# Fitting a minibinder to a helical face of a BON domain protein

A phenylalanine side chain juts from a helix of the target, a BON domain-containing protein from Legionellales, offering a broad nonpolar ring to a 67-residue minibinder.

Target sequence, which may be only part of the protein: MPKCMHFILATALIFVTSTFYASNLREIEQEVSDSVITAKITAKFAESRHLNPLKISIDTEKGIVTLSGYAPDKQAFIDALQIAKNTKGVKAVHAKDLHIKKVNTAFTDAFITAEVETAVLKAKILDDESIPLVGINASTTNGEVTLSGHVKSARSIAAIIKRVNEIPGVKKIVTNLEVQENT

Starting binder: MSEEQDAAFERFMAEIEDLAEAARRRGFTVRTEFVPEPGDPNLLITVVTFTDPQGQQRRIRLPFRLN

A model of the two together, with the target as the first chain:
């Protein structure tokens, strides 16, 4: 019984590519390539002690690999990502739906600093393009965030602080952000 | 402390994926690297590099302790 399931899956993949050839050549070619990527990642997971038996689903679309499910620990989570990213033909790896079995919030200063730096970059990309990519520094001690650097307007400071305030574990924000004069 | 780090790491990676998608629409390239610490097999440094269209880079570094 189990061996029939394996053959059916392989055969179905081949039939899918041939069925769509005439009407969507580019999409059919990408699906064949994607099937090879999925097979390579699956084989590499099977070779890894941390990833066998697999609780991680692998889907590949146009060279973009999506990992979903549950990794038993952080090392397995990282190993799955590294295997996928290092597989030939992979353009990006999405792992938003891949979870480590235990889920708790951590509020260490190192984590908060990384989240603050992400929030500054979010403010630049989503809120205020005038926020500089480089030259804004963040540090965190016991939940107290210090921001330093230069921005072009007070709106930039407000956008940054709004996002930093949303970060769990931030107890206080000390801003040494200075507005460049635009007279 | 380390269990809370696992949840924070998972959330950080999800936030980075969302931000990377938005950044790529603005012409950024985004690369994630996992750099093992050679003298500490349980320490991994996650490095996410955002490169704008002019070639300027912002790196976000998050050390995580593996179990």
């Amino acid at each position: 019984m189990p061996k029939c399931m394996h053959f059916i899956l392989a055969t179905a993949l081949i039939f899918v590519t041939s069925t769509f050839y005439a009407s969507n050549l580019r999409e059919i070619e990408q699906e064949v390539s994607d099937s090879v990527i999925t097979a390579k990642i699956t084989a590499k997971f099977a070779e890894s002690r941390h990833l066998n038996p697999l609780k991680i689903s692998i889907d590949t679309e146009k060279g973009i690999v999506t990992l979903s499910g549950y990794a038993p620990d952080k090392q397995a989570f990282i190993d799955a990502l590294q295997i996928a990213k290092n597989t030939k033909g992979v353009k990006a790896v999405h792992a938003k739906d891949l979870h480590i079995k235990k889920v708790n919030t951590a509020f260490t200063d190192a984590f908060i600093t990384a989240e603050v730096e992400t929030a500054v970059l979010k403010a630049k990309i989503l809120d205020d393009e005038s926020i500089p990519l480089v030259g804004i520094n963040a540090s965190t001690t016991n939940g107290e965030v210090t921001l330093s650097g230069h921005v072009k307007s007070a709106r930039s400071i407000a956008a940054i602080i709004k996002r930093v305030n949303e970060i769990p574990g931030v107890k206080k924000i000390v801003t040494n952000l200075e507005v460049q004069e635009n007279t | 402390m380390s269990e809370e780090q696992d949840a924070a790491f998972e959330r950080f990676m999800a936030e980075i994926e969302d931000l990377a998608e938005a950044a790529r629409r603005r012409g950024f390239t985004v690369r994630t690297e996992f750099v093992p610490e050679p003298g500490d097999p349980n320490l991994l440094i996650t490095v996410v590099t955002f490169t704008d269209p002019q070639g300027q880079q912002r790196r976000i570094r998050l050390p995580f302790r593996l179990n």

That ring is Phe111. Beyond it, the target's Ala114, Thr118, Leu121 and Ile125 form a largely nonpolar strip, bordered by Glu115, Glu117, Lys122 and a loop carrying Leu133. The binder meets this surface with a helix and a three-stranded sheet, and in the starting model it also reaches target residues such as Phe77, Ile78 and Ile100. Below, positions up to 67 belong to the binder and higher ones to the target.

All structures and effects on binding are computed, not measured, and reflect how a structure prediction model judges the interface. Each round mutates the best design so far and is compared with it.

## The binder's loop and sheet

Round 1 makes Phe28Tyr + Arg59Val. Phe28, in the loop after the binder's helix, rests on target Leu133, while Arg59 on the third strand only grazes Glu117. Predicted affinity is higher, and both mutations are carried forward. Tyr28 touches Ile125 as well as Leu133, and Val59 stays marginal. Wider nonpolar coverage may help, but the effects of the two mutations cannot be separated.

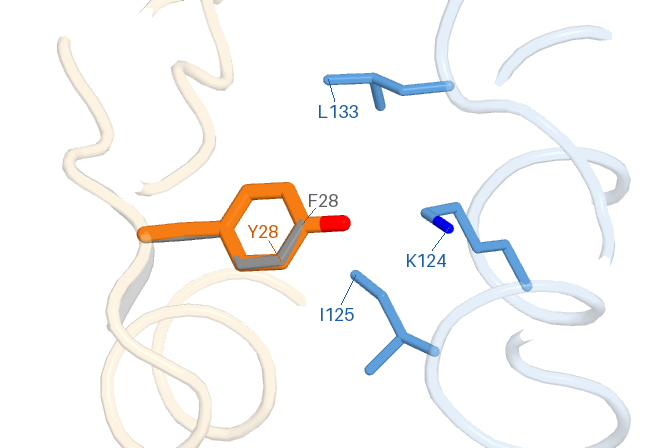
Phe28Tyr is overlaid on the new pose, with the old side chain gray, the new one orange, and target Lys124, Ile125 and Leu133 blue. Throughout, dashed lines are the polar contacts of just the one model drawn; the text goes by what most predictions agree on, which may be fewer bonds.

Round 2 tries Pro36Lys in the first strand, where the proline makes no lasting contact with the target. The variant ranks worse and is set aside. Lysine finds no steady partner either, yet the binder shifts. Proline may help shape the backbone, though the contacts offer no explanation.

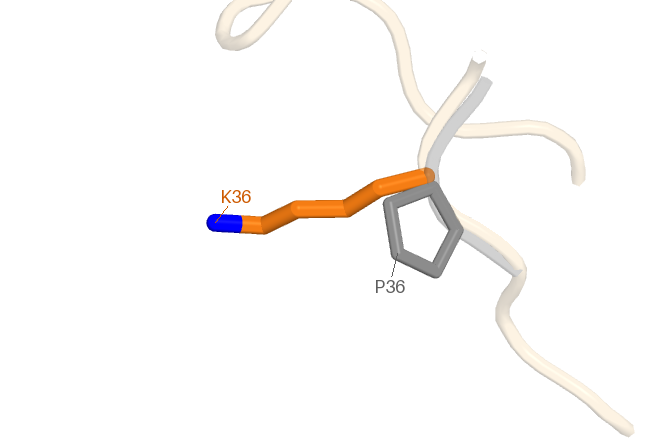
Pro36Lys is overlaid on the new pose, with no target residue near enough to draw.

In round 3, Leu62His replaces a third-strand leucine lying against target Phe111 and Ala114. Computed binding is essentially unchanged, so leucine stays. Histidine keeps those neighbors and hydrogen-bonds to Glu115. The pose moves, adding contacts that include a salt bridge from binder Arg58 to Glu117, but Phe12 and Ile60 leave Ala114. Gains and losses may cancel.

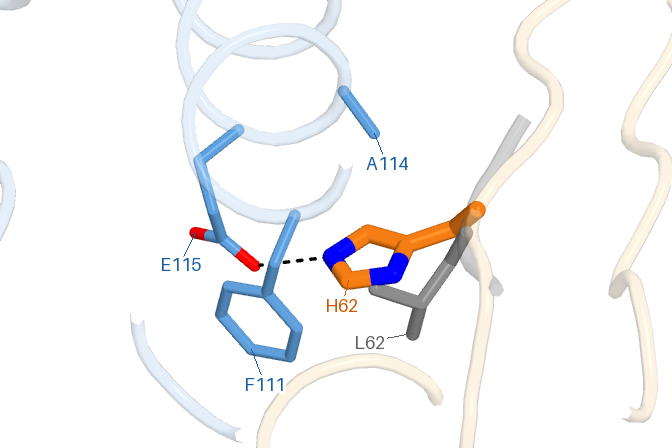
Leu62His is overlaid on the new pose beside target Phe111, Ala114 and Glu115.

Round 4 makes Phe50Leu on the second strand, where the ring leans on target Leu121. The mutation is expected to reduce affinity and is dropped. Leu50 still reaches Leu121, but binder Leu19 loses Ile125, and new contacts elsewhere, including a salt bridge from Asp18 to Lys122, do not compensate. The larger ring may support the packing between the binder's sheet, its helix and the target.

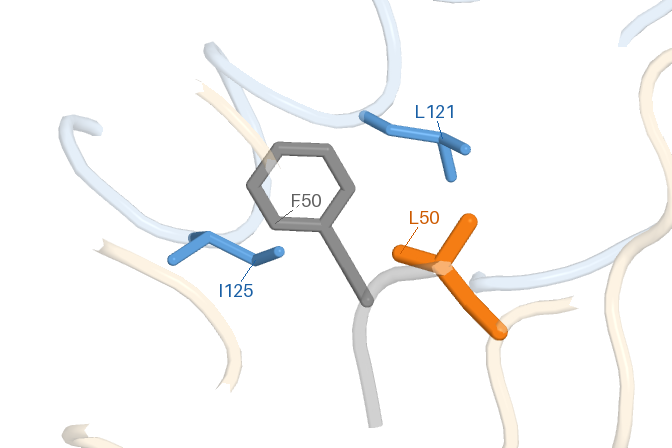
Phe50Leu is shown with target Leu121 and Ile125.

Round 5 introduces Gln57Phe at a third-strand position that only brushes target Leu133 and Val134. The ranking holds level, and glutamine is retained. The ring is just as peripheral, which suggests that added hydrophobicity achieves little without a surface to bury it against.

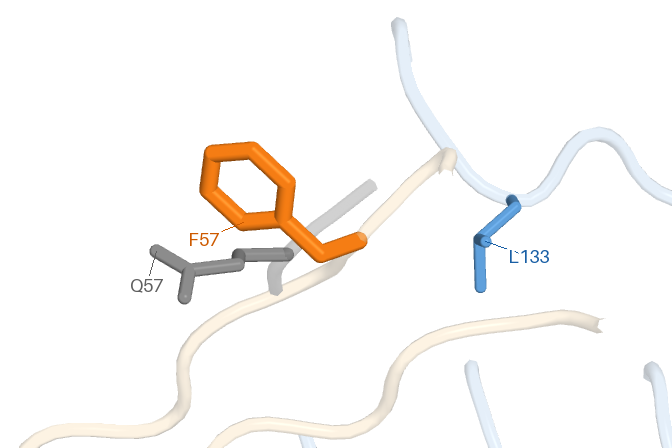
Gln57Phe is shown with target Leu133.

## Around target Ala114 and Glu117

Round 6 makes Phe12Leu on the binder's helix, where the ring now touches target Ala114 and Glu115. Predicted affinity is far higher, and this becomes the best design so far. Leu12 nestles among Phe111, Ala114, Glu115 and Thr118. The binder resettles, bringing Leu43 onto target Phe107 and Arg58 against Leu121 and into a salt bridge with Glu117. Leucine probably fits the shallow hollow over Ala114 better than a rigid ring does.

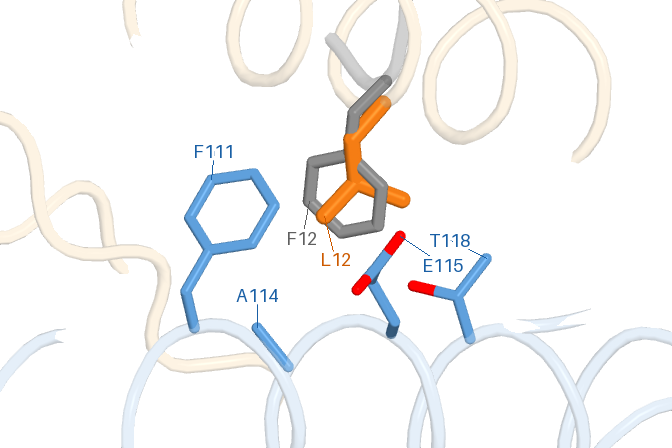
Phe12Leu is overlaid on the new pose among target Phe111, Ala114, Glu115 and Thr118.

Round 7 tests Arg58Asn on the third strand. Besides pairing with target Glu117, the arginine lies along Val120, Leu121, Leu133 and Ile136 and hydrogen-bonds to the backbone of Leu133 and Ile136. Computed binding goes down, so arginine stays. Asparagine keeps only the Leu121 and Leu133 interactions, and binder Ile60 loses Leu121. A short polar amide seems poorly suited to these nonpolar surroundings.

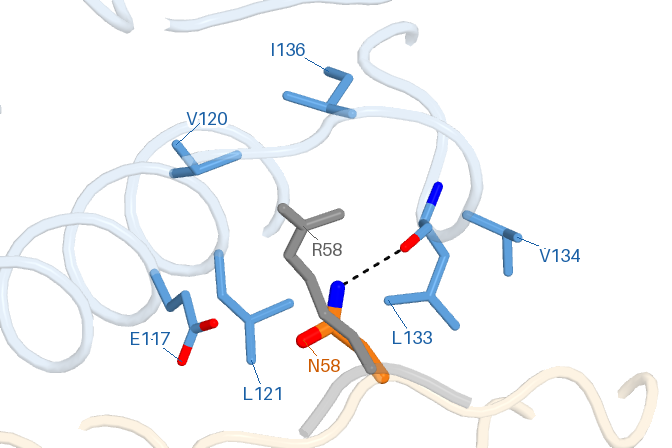
Arg58Asn is shown with target Glu117, Val120, Leu121, Leu133, Val134 and Ile136.

Round 8 combines Leu12Tyr + Ile60Tyr. Leu12 occupies the hollow over target Ala114, and Ile60, on the third strand, covers Ala114, Glu117, Thr118 and Leu121. The pair comes out far behind in the prediction and is discarded. The model cannot place this binder reliably. Crowding by the large rings is plausible, but neither mutation can be blamed individually.

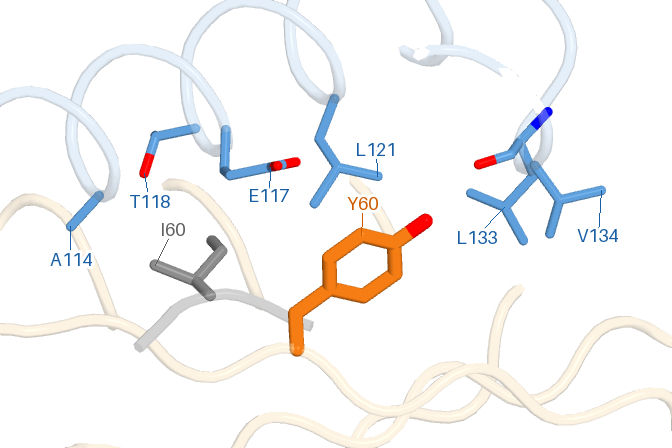
Ile60Tyr is laid onto the earlier pose near target Ala114, Glu117, Thr118 and Leu121.

Round 9 makes Leu62Val, shortening the strand residue that meets target Phe111 and Ala114. The mutation is expected to enhance affinity and is adopted. Valine keeps both partners, while binder Ile60 slips off Leu121, so the contacts do not explain the gain. Valine's preference for β-strands, stronger than that of leucine or histidine, may contribute.

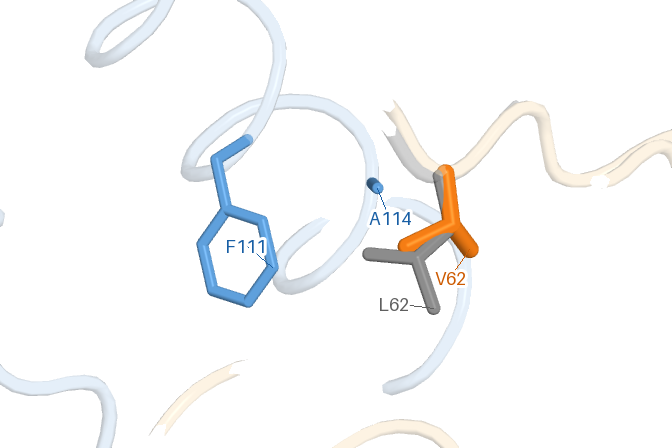
Leu62Val is shown with target Phe111 and Ala114.

## The ends of the helical face

In round 10, Pro63Gln alters a third-strand proline seated against target Phe107, Ala110 and Phe111. Predicted affinity is lower, and proline remains. Glutamine merely skims Ala110, the pose changes, and binder Val62 loses Ala114. Proline's compact ring likely suits this aromatic patch better than a flexible polar chain.

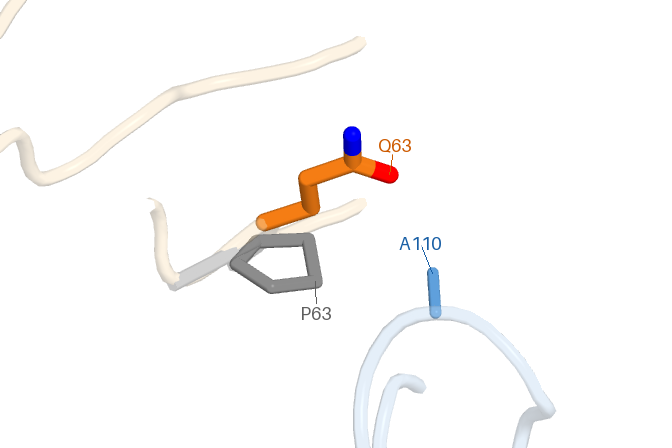
Pro63Gln is overlaid on the new pose beside target Ala110.

Round 11 places Ala23Ile on the binder's helix, where alanine scarcely reaches target Ile125. Computed binding falls steeply, and the mutation is rejected. Ile23 does contact Ile125, but the binder moves, Tyr28 loses that same residue, and the salt bridge from Arg58 to Glu117 breaks. The added bulk appears to act as a wedge, making a local contact at the expense of the wider fit.

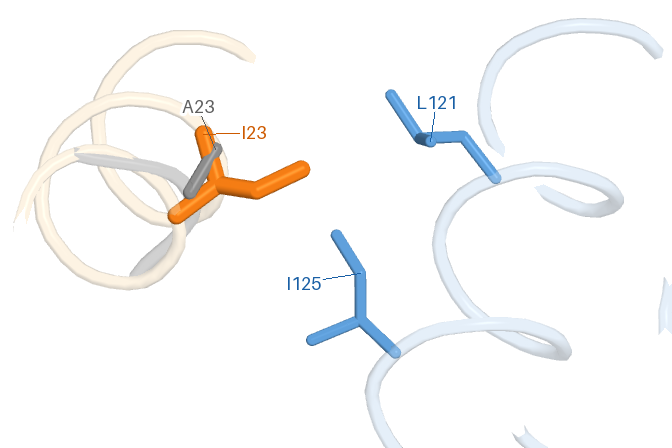
Ala23Ile is overlaid on the new pose beside target Leu121 and Ile125.

Round 12 pairs Gln5Tyr + Pro63Leu. Gln5, early in the helix, lightly touches target Phe107, while Pro63 sits on Phe107, Ala110 and Phe111. The variant ranks worse, and neither mutation is kept. In a shifted pose, Tyr5 reaches both target rings, but Leu63 holds only Phe107 and Val62 again leaves Ala114. The resemblance to round 10 points to the loss of proline, although tyrosine's own effect is unknown.

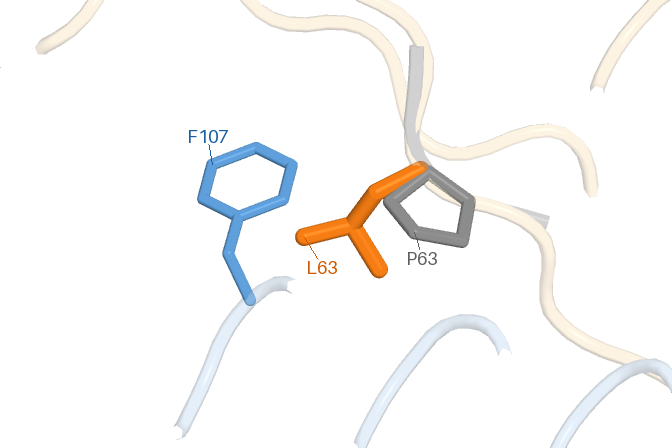
Pro63Leu is overlaid on the new pose beside target Phe107.

## The middle of the helical face

Round 13 makes Arg58Val. Here the arginine pairs with target Glu117, touches Leu133 and hydrogen-bonds to the backbone of Leu133 and Ile136. Predicted affinity is about the same, and arginine is retained. With the binder repositioned, valine lies against Leu121 and Leu133. The salt bridge thus seems dispensable if nonpolar packing replaces it, an exchange that asparagine is less able to offer.

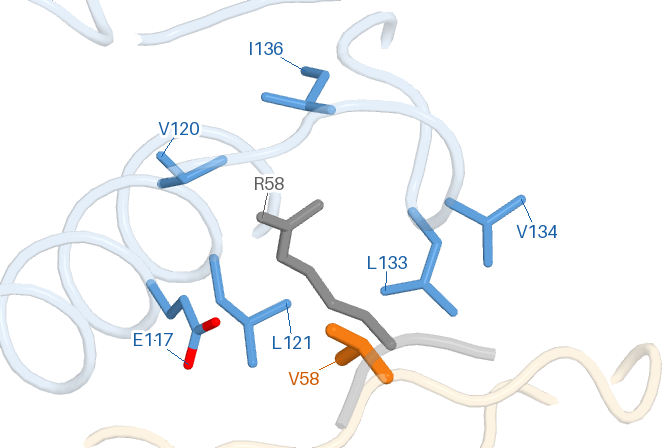
Arg58Val is shown with target Glu117, Val120, Leu121, Leu133, Val134 and Ile136.

Round 14 tries Leu12Thr at the helix position surrounded by target Phe111, Ala114, Glu115 and Thr118. The design ranks far worse, so leucine stays. Threonine reaches only Phe111. Shorter and more polar, it probably leaves the hollow underfilled, whereas the original phenylalanine may have been too bulky.

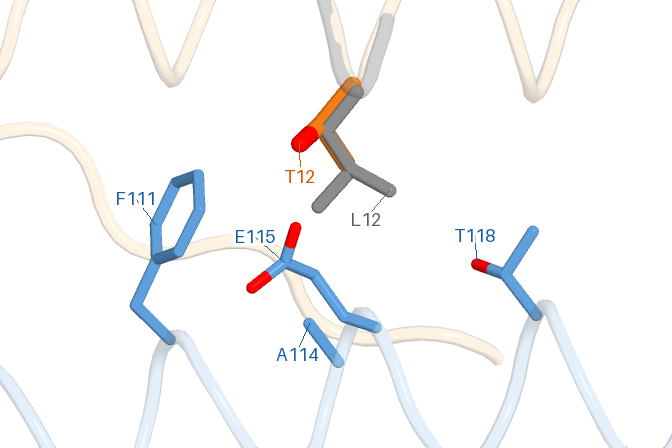
Leu12Thr is shown with target Phe111, Ala114, Glu115 and Thr118.

## The rim and its surroundings

Round 15 joins Ala8Gln + Asp52Arg. Ala8 on the helix touches target Phe111, and Asp52 on the second strand touches Leu133. Computed binding hardly moves, and the pair is not taken forward. Both contacts persist, but Arg52 brings positive charge near target Lys124, and binder Gln56 loses Val134. Each mutation may be tolerated, or their effects may offset.

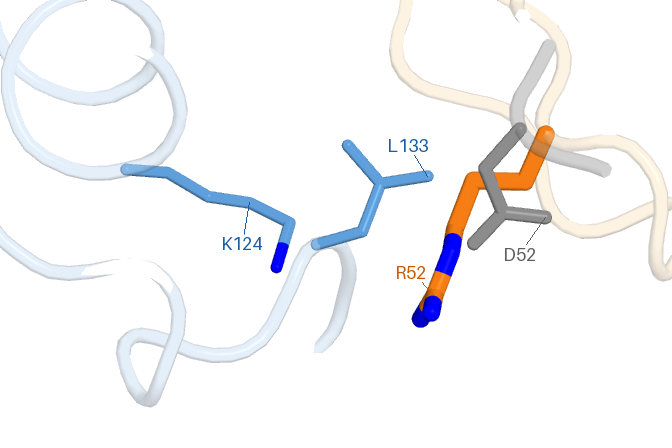
Asp52Arg is shown with target Lys124 and Leu133.

Round 16 makes Phe34Gln on the first strand. The ring lies against target Ile78 and Gln82 in the starting model, but has no stable target partner in the best design so far. The variant comes out ahead in the prediction and is kept. Glutamine has no such partner either, leaving the gain unexplained by contacts. A polar side chain may suit a position that the target no longer covers.

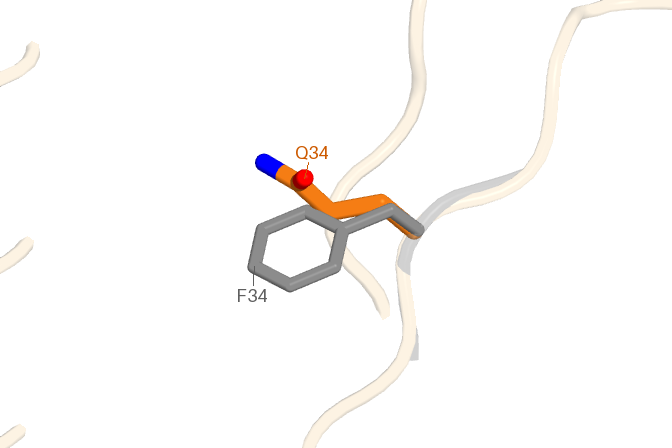
Phe34Gln is shown with no target residue near enough to draw.

Round 17 tests Leu19Ile on the helix, where leucine meets target Leu121, Lys122 and Ile125. The two designs rank about equally, and leucine remains. Isoleucine keeps Leu121 and Lys122 and trades Ile125 for Leu126, apparently an even exchange of nonpolar contacts.

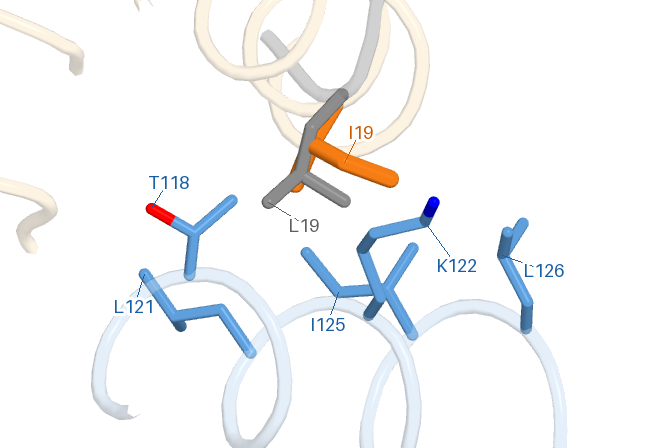
Leu19Ile is shown with target Thr118, Leu121, Lys122, Ile125 and Leu126.

## The whole interface

The best design overall is that of round 16, carrying Phe12Leu + Phe28Tyr + Phe34Gln + Arg59Val + Leu62Val. Its predicted affinity is far higher than that of the start, and its interface is modelled with confidence.

Final binder: MSEEQDAAFERLMAEIEDLAEAARRRGYTVRTEQVPEPGDPNLLITVVTFTDPQGQQRVIRVPFRLN

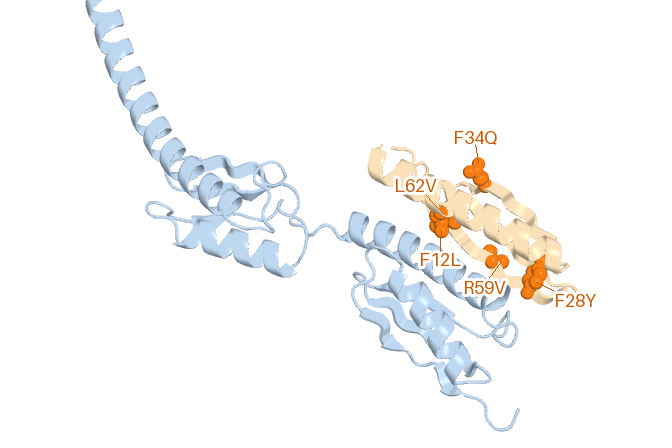
The final complex shows the target in pale blue and the binder in pale orange, with side chains that differ from the start as orange spheres.

The predictions favor a binder that lays closely fitted nonpolar side chains along the target from Phe107 to Ile125 and onto Leu133. The center, around target Phe111, Ala114 and Thr118, calls for aliphatic residues: leucine at binder position 12 and valine at 62, alongside isoleucine at 60. Proline at 63 suits the aromatic end. At the other end, phenylalanine at 50, leucine or isoleucine at 19 and an aromatic ring at 28 cover the patch around target Leu121, Ile125 and Leu133. Position 58 can use either arginine's salt bridge and backbone hydrogen bonds or valine's nonpolar packing. Away from the interface, glutamine at 34 and proline at 36 are preferred.

The predictions argue against an aromatic ring or a short polar residue at 12, tyrosines at 12 and 60 together, a short amide at 58, a smaller side chain at 50, replacing Pro63, and adding bulk at 23, where alanine appears to leave the binder room to lie close against the target.